User: The target is a bacterial deoxyuridine 5'-triphosphate nucleotidohydrolase: MNKVKIRVLKKDGLNLPKYGTELSAGADIYSYNKEPIELKVGETKLIPTGLQLDIPDGYEIQLRPRSGLALKNQLTMLNTPATIDADYKGEIGVILTNLGKETFTVEPGMRIAQMVLNRVEQITWEITDNIGESNRGTNGFGSTGTK

The starting minibinder has 68 residues: SRYGFAEDGAKALVRAARSGDELVDNLVLIFRIMRKDPGAADAQLRMLREHVSDPDVRRRVLERLRAQ

Predicted structure:
Amino acid sequence: MNKVKIRVLKKDGLNLPKYGTELSAGADIYSYNKEPIELKVGETKLIPTGLQLDIPDGYEIQLRPRSGLALKNQLTMLNTPATIDADYKGEIGVILTNLGKETFTVEPGMRIAQMVLNRVEQITWEITDNIGESNRGTNGFGSTGTK
Amino acid sequence: SRYGFAEDGAKALVRAARSGDELVDNLVLIFRIMRKDPGAADAQLRMLREHVSDPDVRRRVLERLRAQ
């Protein structure tokens, strides 16, 4: 697996994202709050991460929920996957919503989301009068569409 | 875009807000994490006009950002 160097702005007490294993696609993101943040049932709050990154040209970062928090605590991120373009230099924030039945507390330094680093391309368009033949395009719809 | 991440977040916070107070708090936080540069203030004003219909919420957010 290739590794990409990303510069991060130095801050006191910053927990850098960590991959769980050498094959992990996502790195766990830690909260950067001084005091516990309570998320009441149905509440949505922005959770700071302290992370300000120099994302290299040709890459994006996506923020995704942690599966454990989604399954056990019914937390979600309303804007997931949250694409972070390489020219964004502000702090990364995680927007959590509590869809569960109990108040959830974000303790300082808690793992609250994950980030995935992706290599990205941009499309250049070529318009055509004919599209390549496909068994699926003429026989119907939905069978190859959204899942 | 340079502020696309913050704008998408602000739109999600507006749609999810259950009270004006919740919305003001969340918008202040997300605007604070935006990069401070010559265009940031204009982008914040545009986002407030485009995505926040309550003028009291817009005013309260701007007052809190200036107080910092």
């Amino acid at each position: 697996m290739n590794k990409v160097k990303i510069r991060v702005l130095k801050k006191d007490g910053l927990n850098l994202p960590k991959y769980g294993t050498e094959l992990s696609a996502g790195a766990d993101i830690y909260s950067y709050n001084k005091e516990p943040i309570e998320l009441k049932v149905g509440e949505t709050k922005l959770i700071p991460t302290g992370l300000q990154l120099d994302i290299p040209d040709g890459y994006e970062i996506q923020l995704r929920p942690r599966s454990g928090l989604a399954l056990k605590n019914q937390l979600t991120m309303l804007n997931t996957p949250a694409t972070i373009d390489a020219d964004y230099k502000g702090e990364i924030g995680v927007i959590l919503t509590n869809l569960g039945k109990e108040t959830f507390t974000v303790e300082p330094g808690m793992r609250i989301a994950q980030m995935v680093l992706n290599r990205v391309e941009q499309i250049t368009w070529e318009i055509t009068d004919n599209i390549g033949e496909s068994n699926r395009g003429t026989n119907g719809f939905g069978s190859t569409g959204t899942k | 875009s340079r502020y696309g991440f913050a704008e998408d977040g602000a739109k999600a916070l507006v749609r999810a807000a259950r009270s004006g107070d919740e919305l003001v708090d969340n918008l202040v936080l997300i605007f604070r994490i935006m990069r401070k540069d010559p265009g940031a203030a204009d982008a914040q004003l545009r986002m407030l006009r485009e995505h926040v219909s309550d003028p009291d919420v817009r005013r309260r957010v701007l007052e809190r950002l200036r107080a910092q």

Where do they meet?

Advisor: Two binder helices and nearby loops lie against target strands and loops, which offer hydrophobic side chains such as L46, Y88 and I95, along with exposed backbone. All structures and outcomes here are predictions from modeled complexes, not measurements.

User: Round 1 is R18Q. Binder loop residue R18 hydrogen-bonds to the backbone of target V41 and G42. How does glutamine fare?

Advisor: It underperforms the start in silico. The variant has no reliable pose, so the idea that glutamine falls short of that backbone is only a guess.

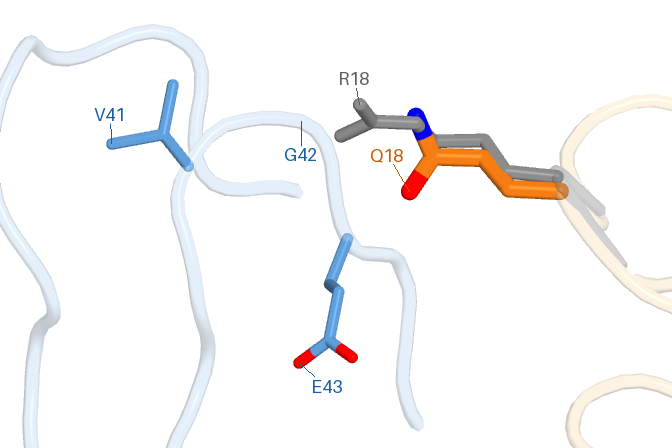
R18Q beside target V41, G42 and E43, with the old side chain gray, the new one orange and target residues blue. These views use one predicted model apiece and draw its polar contacts as dashes; the text goes by what most predictions agree on, which may be fewer bonds.

User: What about I30W, where helix 2 rests against target L46?

Advisor: In silico it underperforms the start, which remains the current lead. Its placement is uncertain, though tryptophan may be too bulky here.

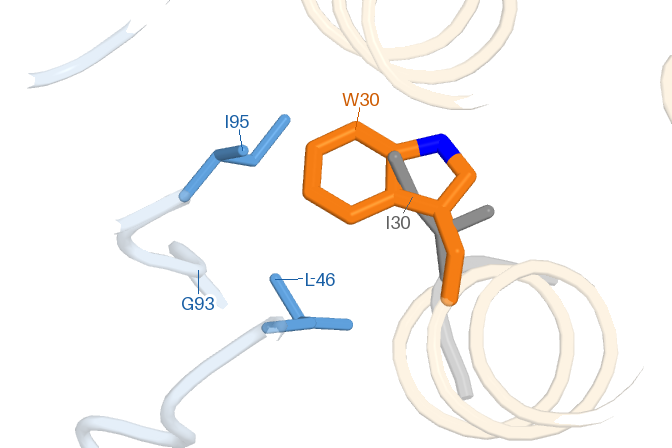
I30W near target L46, G93 and I95.

User: Round 3 pairs I30L with I33L in helix 2. Both isoleucines touch target L46, and I33 also meets target E91, sharing a backbone-to-backbone hydrogen bond.

Advisor: The pair far outperforms the start in silico and becomes the current lead. The leucines keep the same partners, so contacts do not explain the gain. Leucine generally suits helices better than beta-branched isoleucine, which may help, but neither replacement can be credited alone.

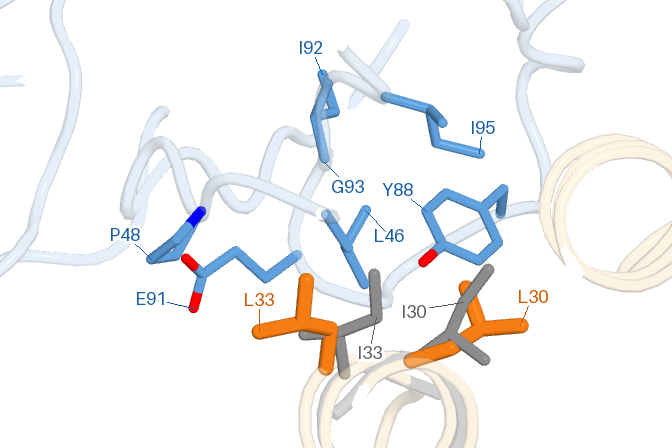
I30L and I33L among target residues including L46, P48 and E91.

User: Next is R35P, at a binder loop residue that touches target K89.

Advisor: Proline outperforms the current lead in silico and is carried forward. It contacts target Y88 and G90 as well as K89. Its rigid ring plausibly settles the binder loop against this target loop.

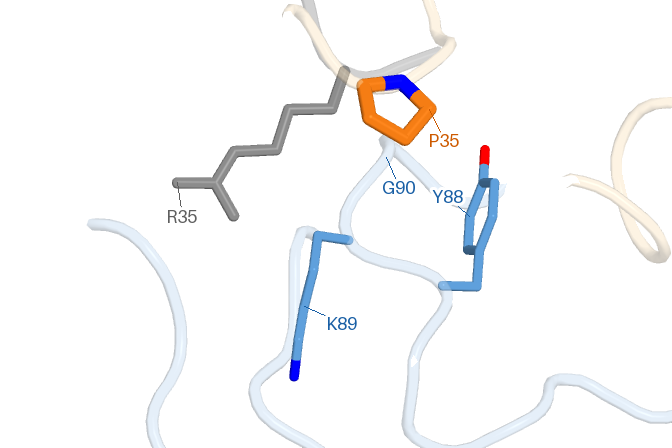
R35P beside target Y88, K89 and G90.

User: In helix 1, L13 lies against target I95. What does L13Y do?

Advisor: It underperforms by a wide margin in silico. No dependable pose emerges; perhaps a large ring with a polar tip cannot fit where leucine does.

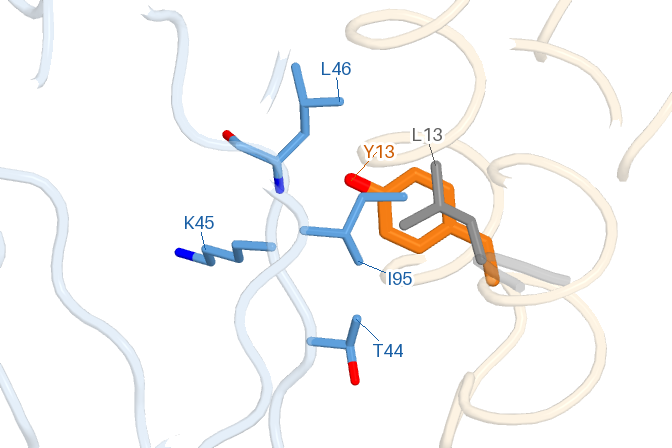
L13Y near target T44, K45, L46 and I95.

User: Round 6 is A6L, at a helix 1 alanine that only grazes target Y88.

Advisor: This replacement underperforms heavily in silico. Leucine makes fuller contact with Y88, and binder E22 trades its proximity to target E43 for a hydrogen bond to the target's T44 backbone. However, binder L33 loses a contact with target P48. The extra bulk may shift how the binder sits.

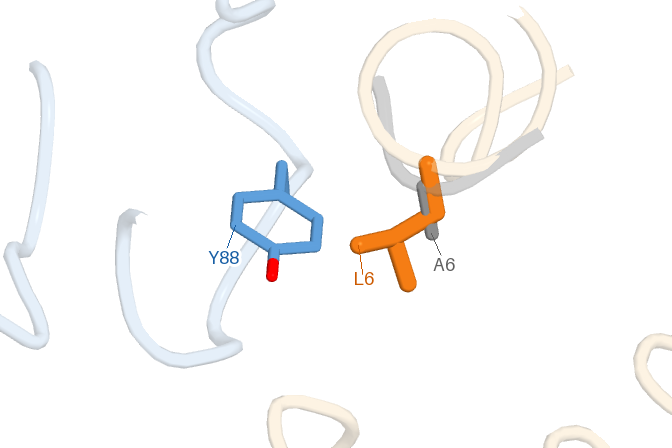
A6L beside target Y88.

User: And L33P? Binder L33 touches target L46, P48 and E91, and its backbone bonds to that of E91.

Advisor: In silico, it greatly underperforms the current lead and cannot be placed with confidence. Proline lacks an amide hydrogen and distorts helices, so it could disrupt the backbone pairing.

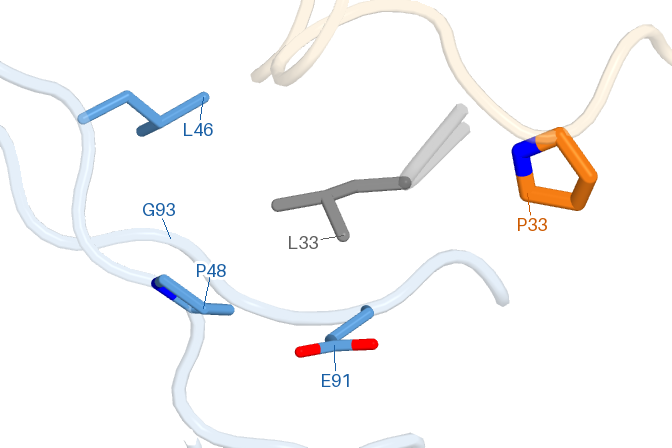
L33P laid onto the earlier design's pose, with target L46, P48, E91 and G93.

User: Round 8 combines A12R and L33Y. In helix 1, A12 just brushes target L78 and I95, while L33 has the contacts just described.

Advisor: Together they underperform sharply in silico. R12 bonds to the backbone of target L78 and touches L78 and N79, while Y33 retains leucine's partners. These contacts do not account for the loss, and either replacement could be responsible.

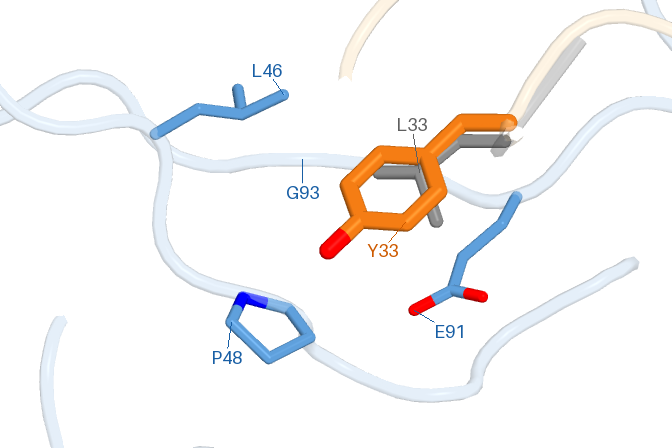
L33Y with target L46, P48, E91 and G93.

User: What about A12E with R18E? The alanine skims target L78 and I95, and the arginine bonds to the target backbone at V41 and G42.

Advisor: That variant underperforms in silico. E12 stays at the fringe, while E18 touches G42 without either hydrogen bond. Glutamate cannot donate to backbone carbonyls, a possible cause, although the two effects are not separated.

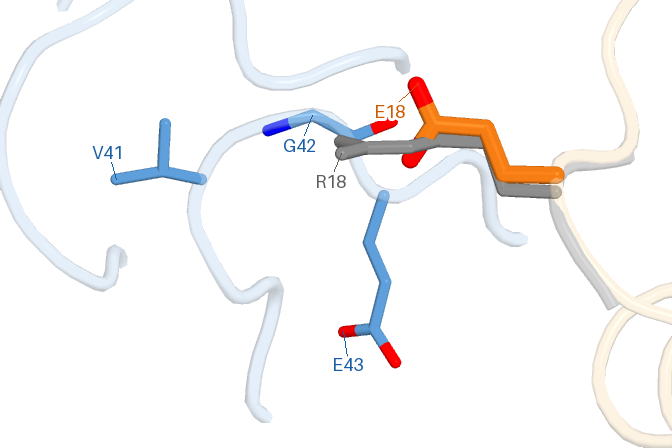
R18E beside target V41, G42 and E43.

User: Round 10 brings L29Q and L33H to helix 2. Both leucines contact target L46, with L33 also reaching target P48 and E91.

Advisor: The combination underperforms the current lead in silico. Q29 adds a hydrogen bond to the L46 backbone and H33 keeps the earlier partners, but binder N26 loses contact with target K45. Polar groups may cover L46 less well, though the blame cannot be divided.

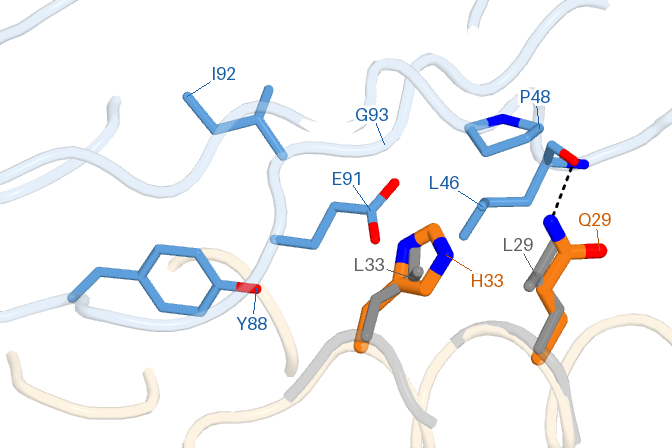
L29Q and L33H among target residues including L46, P48 and E91.

User: How does R18L fare, replacing the arginine that bonds to target V41 and G42?

Advisor: Leucine underperforms in silico. It touches G42 but makes neither bond. Binder E22 gains a bond to the backbone of target T44 and leaves target E43, apparently without compensating. All the variants at position 18 fit a preference for a long hydrogen-bond donor.

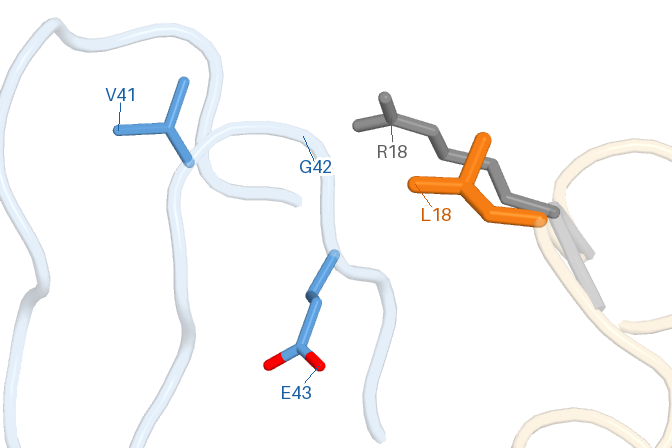
R18L near target V41, G42 and E43.

User: In helix 2, N26 bonds to the backbone of target T44 and L46 and touches K45. What happens with N26E?

Advisor: It roughly ties in silico, so the current lead stays. E26 keeps the K45 contact and L46 bond but drops the T44 bond, and binder R18 loses its bond to target G42. Why these losses cost so little is unclear.

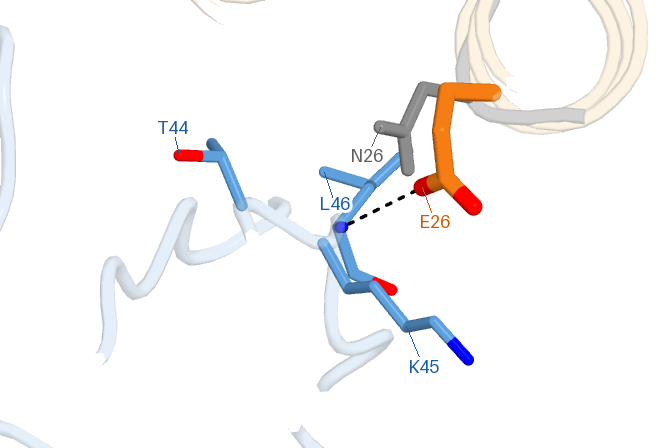
N26E beside target T44, K45 and L46.

User: Round 13 is R2W, in the binder's opening loop, where the backbone of R2 bonds to target D87.

Advisor: Tryptophan underperforms severely in silico. It rests on D87 without that bond, and binder S1 loses its backbone bond to target D85, although binder E22 gains one to the backbone of target T44. The ring may displace the terminus, and arginine's charge probably suits this acidic loop better.

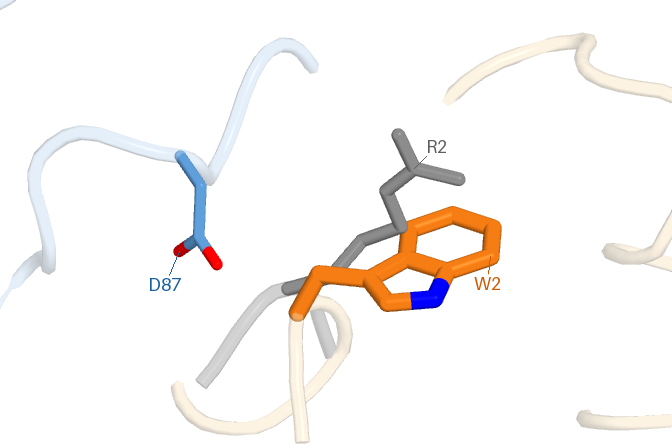
R2W beside target D87.

User: And A16S, where helix 1 meets target T44?

Advisor: The two are about level in silico, and alanine stays. Serine still touches T44, and binder E22 gains a bond to that residue's backbone. Either small side chain seems to fit.

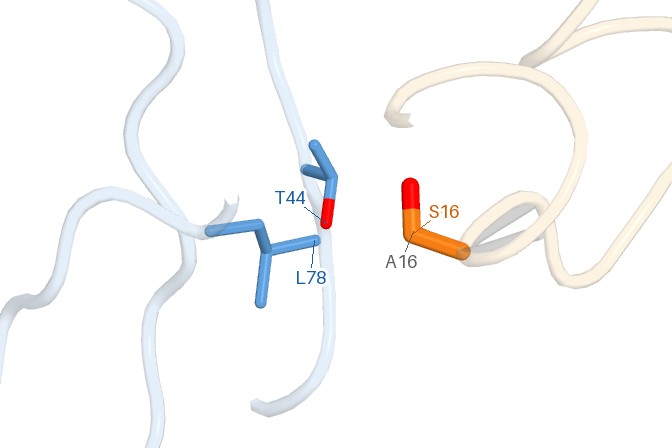
A16S with target T44 and L78.

User: Round 15 is G9Q. This helix 1 glycine makes only faint contact with target I95.

Advisor: Glutamine outperforms in silico, and this variant becomes the current lead. Q9 lies against I95 and hydrogen-bonds to the backbone of target G93. It likely fills a gap while satisfying an exposed strand edge, and replacing glycine may also steady the helix.

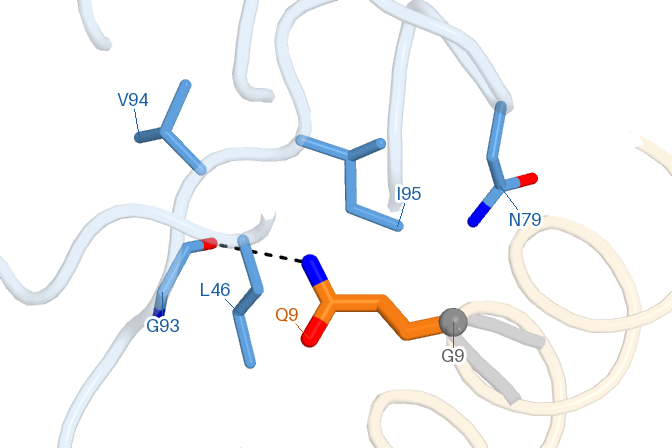
G9Q among target residues including G93, V94 and I95.

User: What does N26D do to the asparagine that touches target K45 and bridges the T44 and L46 backbone?

Advisor: In silico, aspartate underperforms. It keeps the K45 contact and L46 bond but loses the T44 bond. Glutamate loses that too and holds level, so the bond alone is no explanation. Perhaps the shorter side chain holds its charge in a less favorable spot.

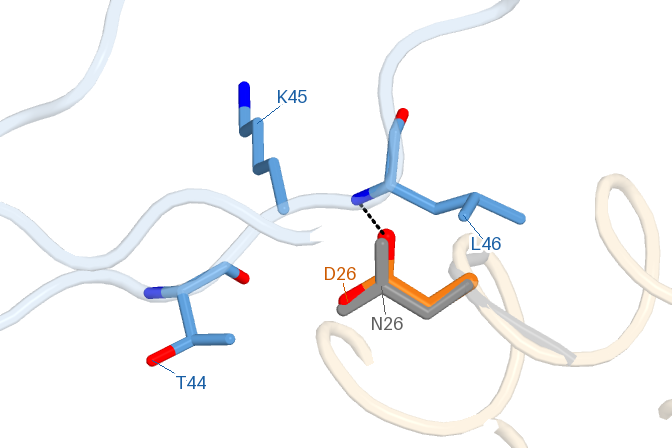
N26D beside target T44, K45 and L46.

User: Round 17 combines F5L and D8H in helix 1. F5 nestles among target L63, A82, I84, Y88 and I92, while D8 hardly reaches target N79.

Advisor: The pair underperforms the current lead in silico. H8 contacts N79 more fully, but L5 keeps only I84 and Y88. An underfilled hydrophobic pocket is a plausible cause, though neither replacement is tested alone.

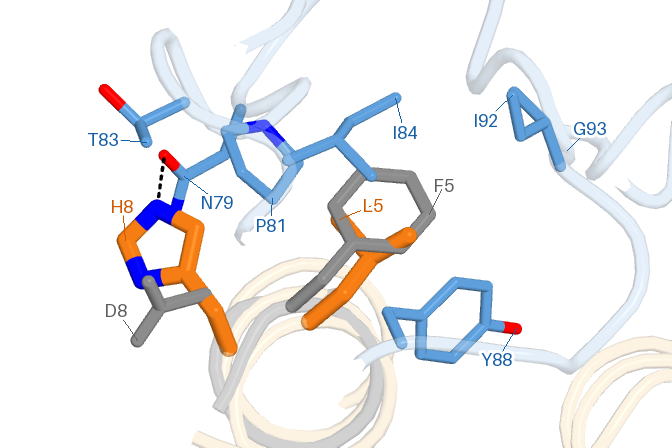
F5L and D8H among target residues including N79, I84, Y88 and I92.

User: Which design comes out best overall?

Advisor: The one carrying G9Q, I30L, I33L and R35P, which far outperforms the start in silico and has a confidently predicted interface: SRYGFAEDQAKALVRAARSGDELVDNLVLLFRLMPKDPGAADAQLRMLREHVSDPDVRRRVLERLRAQ

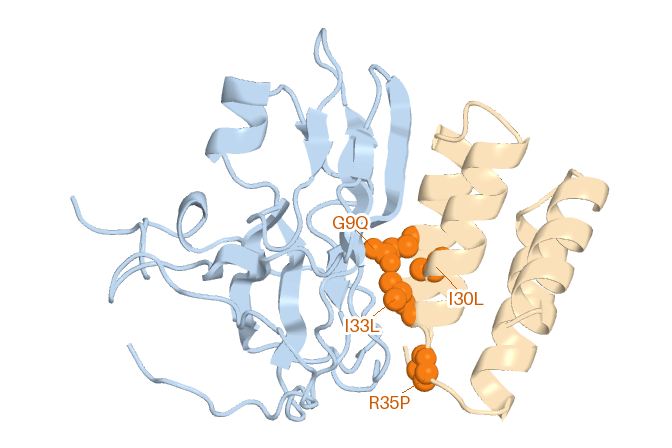
The whole final complex, with the target pale blue, the binder pale orange and side chains that differ from the start as orange spheres.

User: So what does this target want from a binder?

Advisor: The predictions favor a closely fitted hydrophobic face: binder F5 in the pocket around target I84 and Y88, L13 on target I95, and leucines at 29, 30 and 33 over target L46. They also favor a small residue at 16 and proline at 35, against target K89 and G90.

Around that face, they favor hydrogen bonds to the target backbone, from binder Q9 to G93, N26 to T44 and L46, and the L33 backbone to E91. The backbone of binder S1 and R2 engages target D85 and D87. Arginine is preferred at 18, although in the final model it only touches target G42.

The predictions argue against large aromatics at binder positions 2, 13 and 30, leucine at 6, aspartate at 26 and proline at 33. An added contact alone does not ensure stronger predicted binding.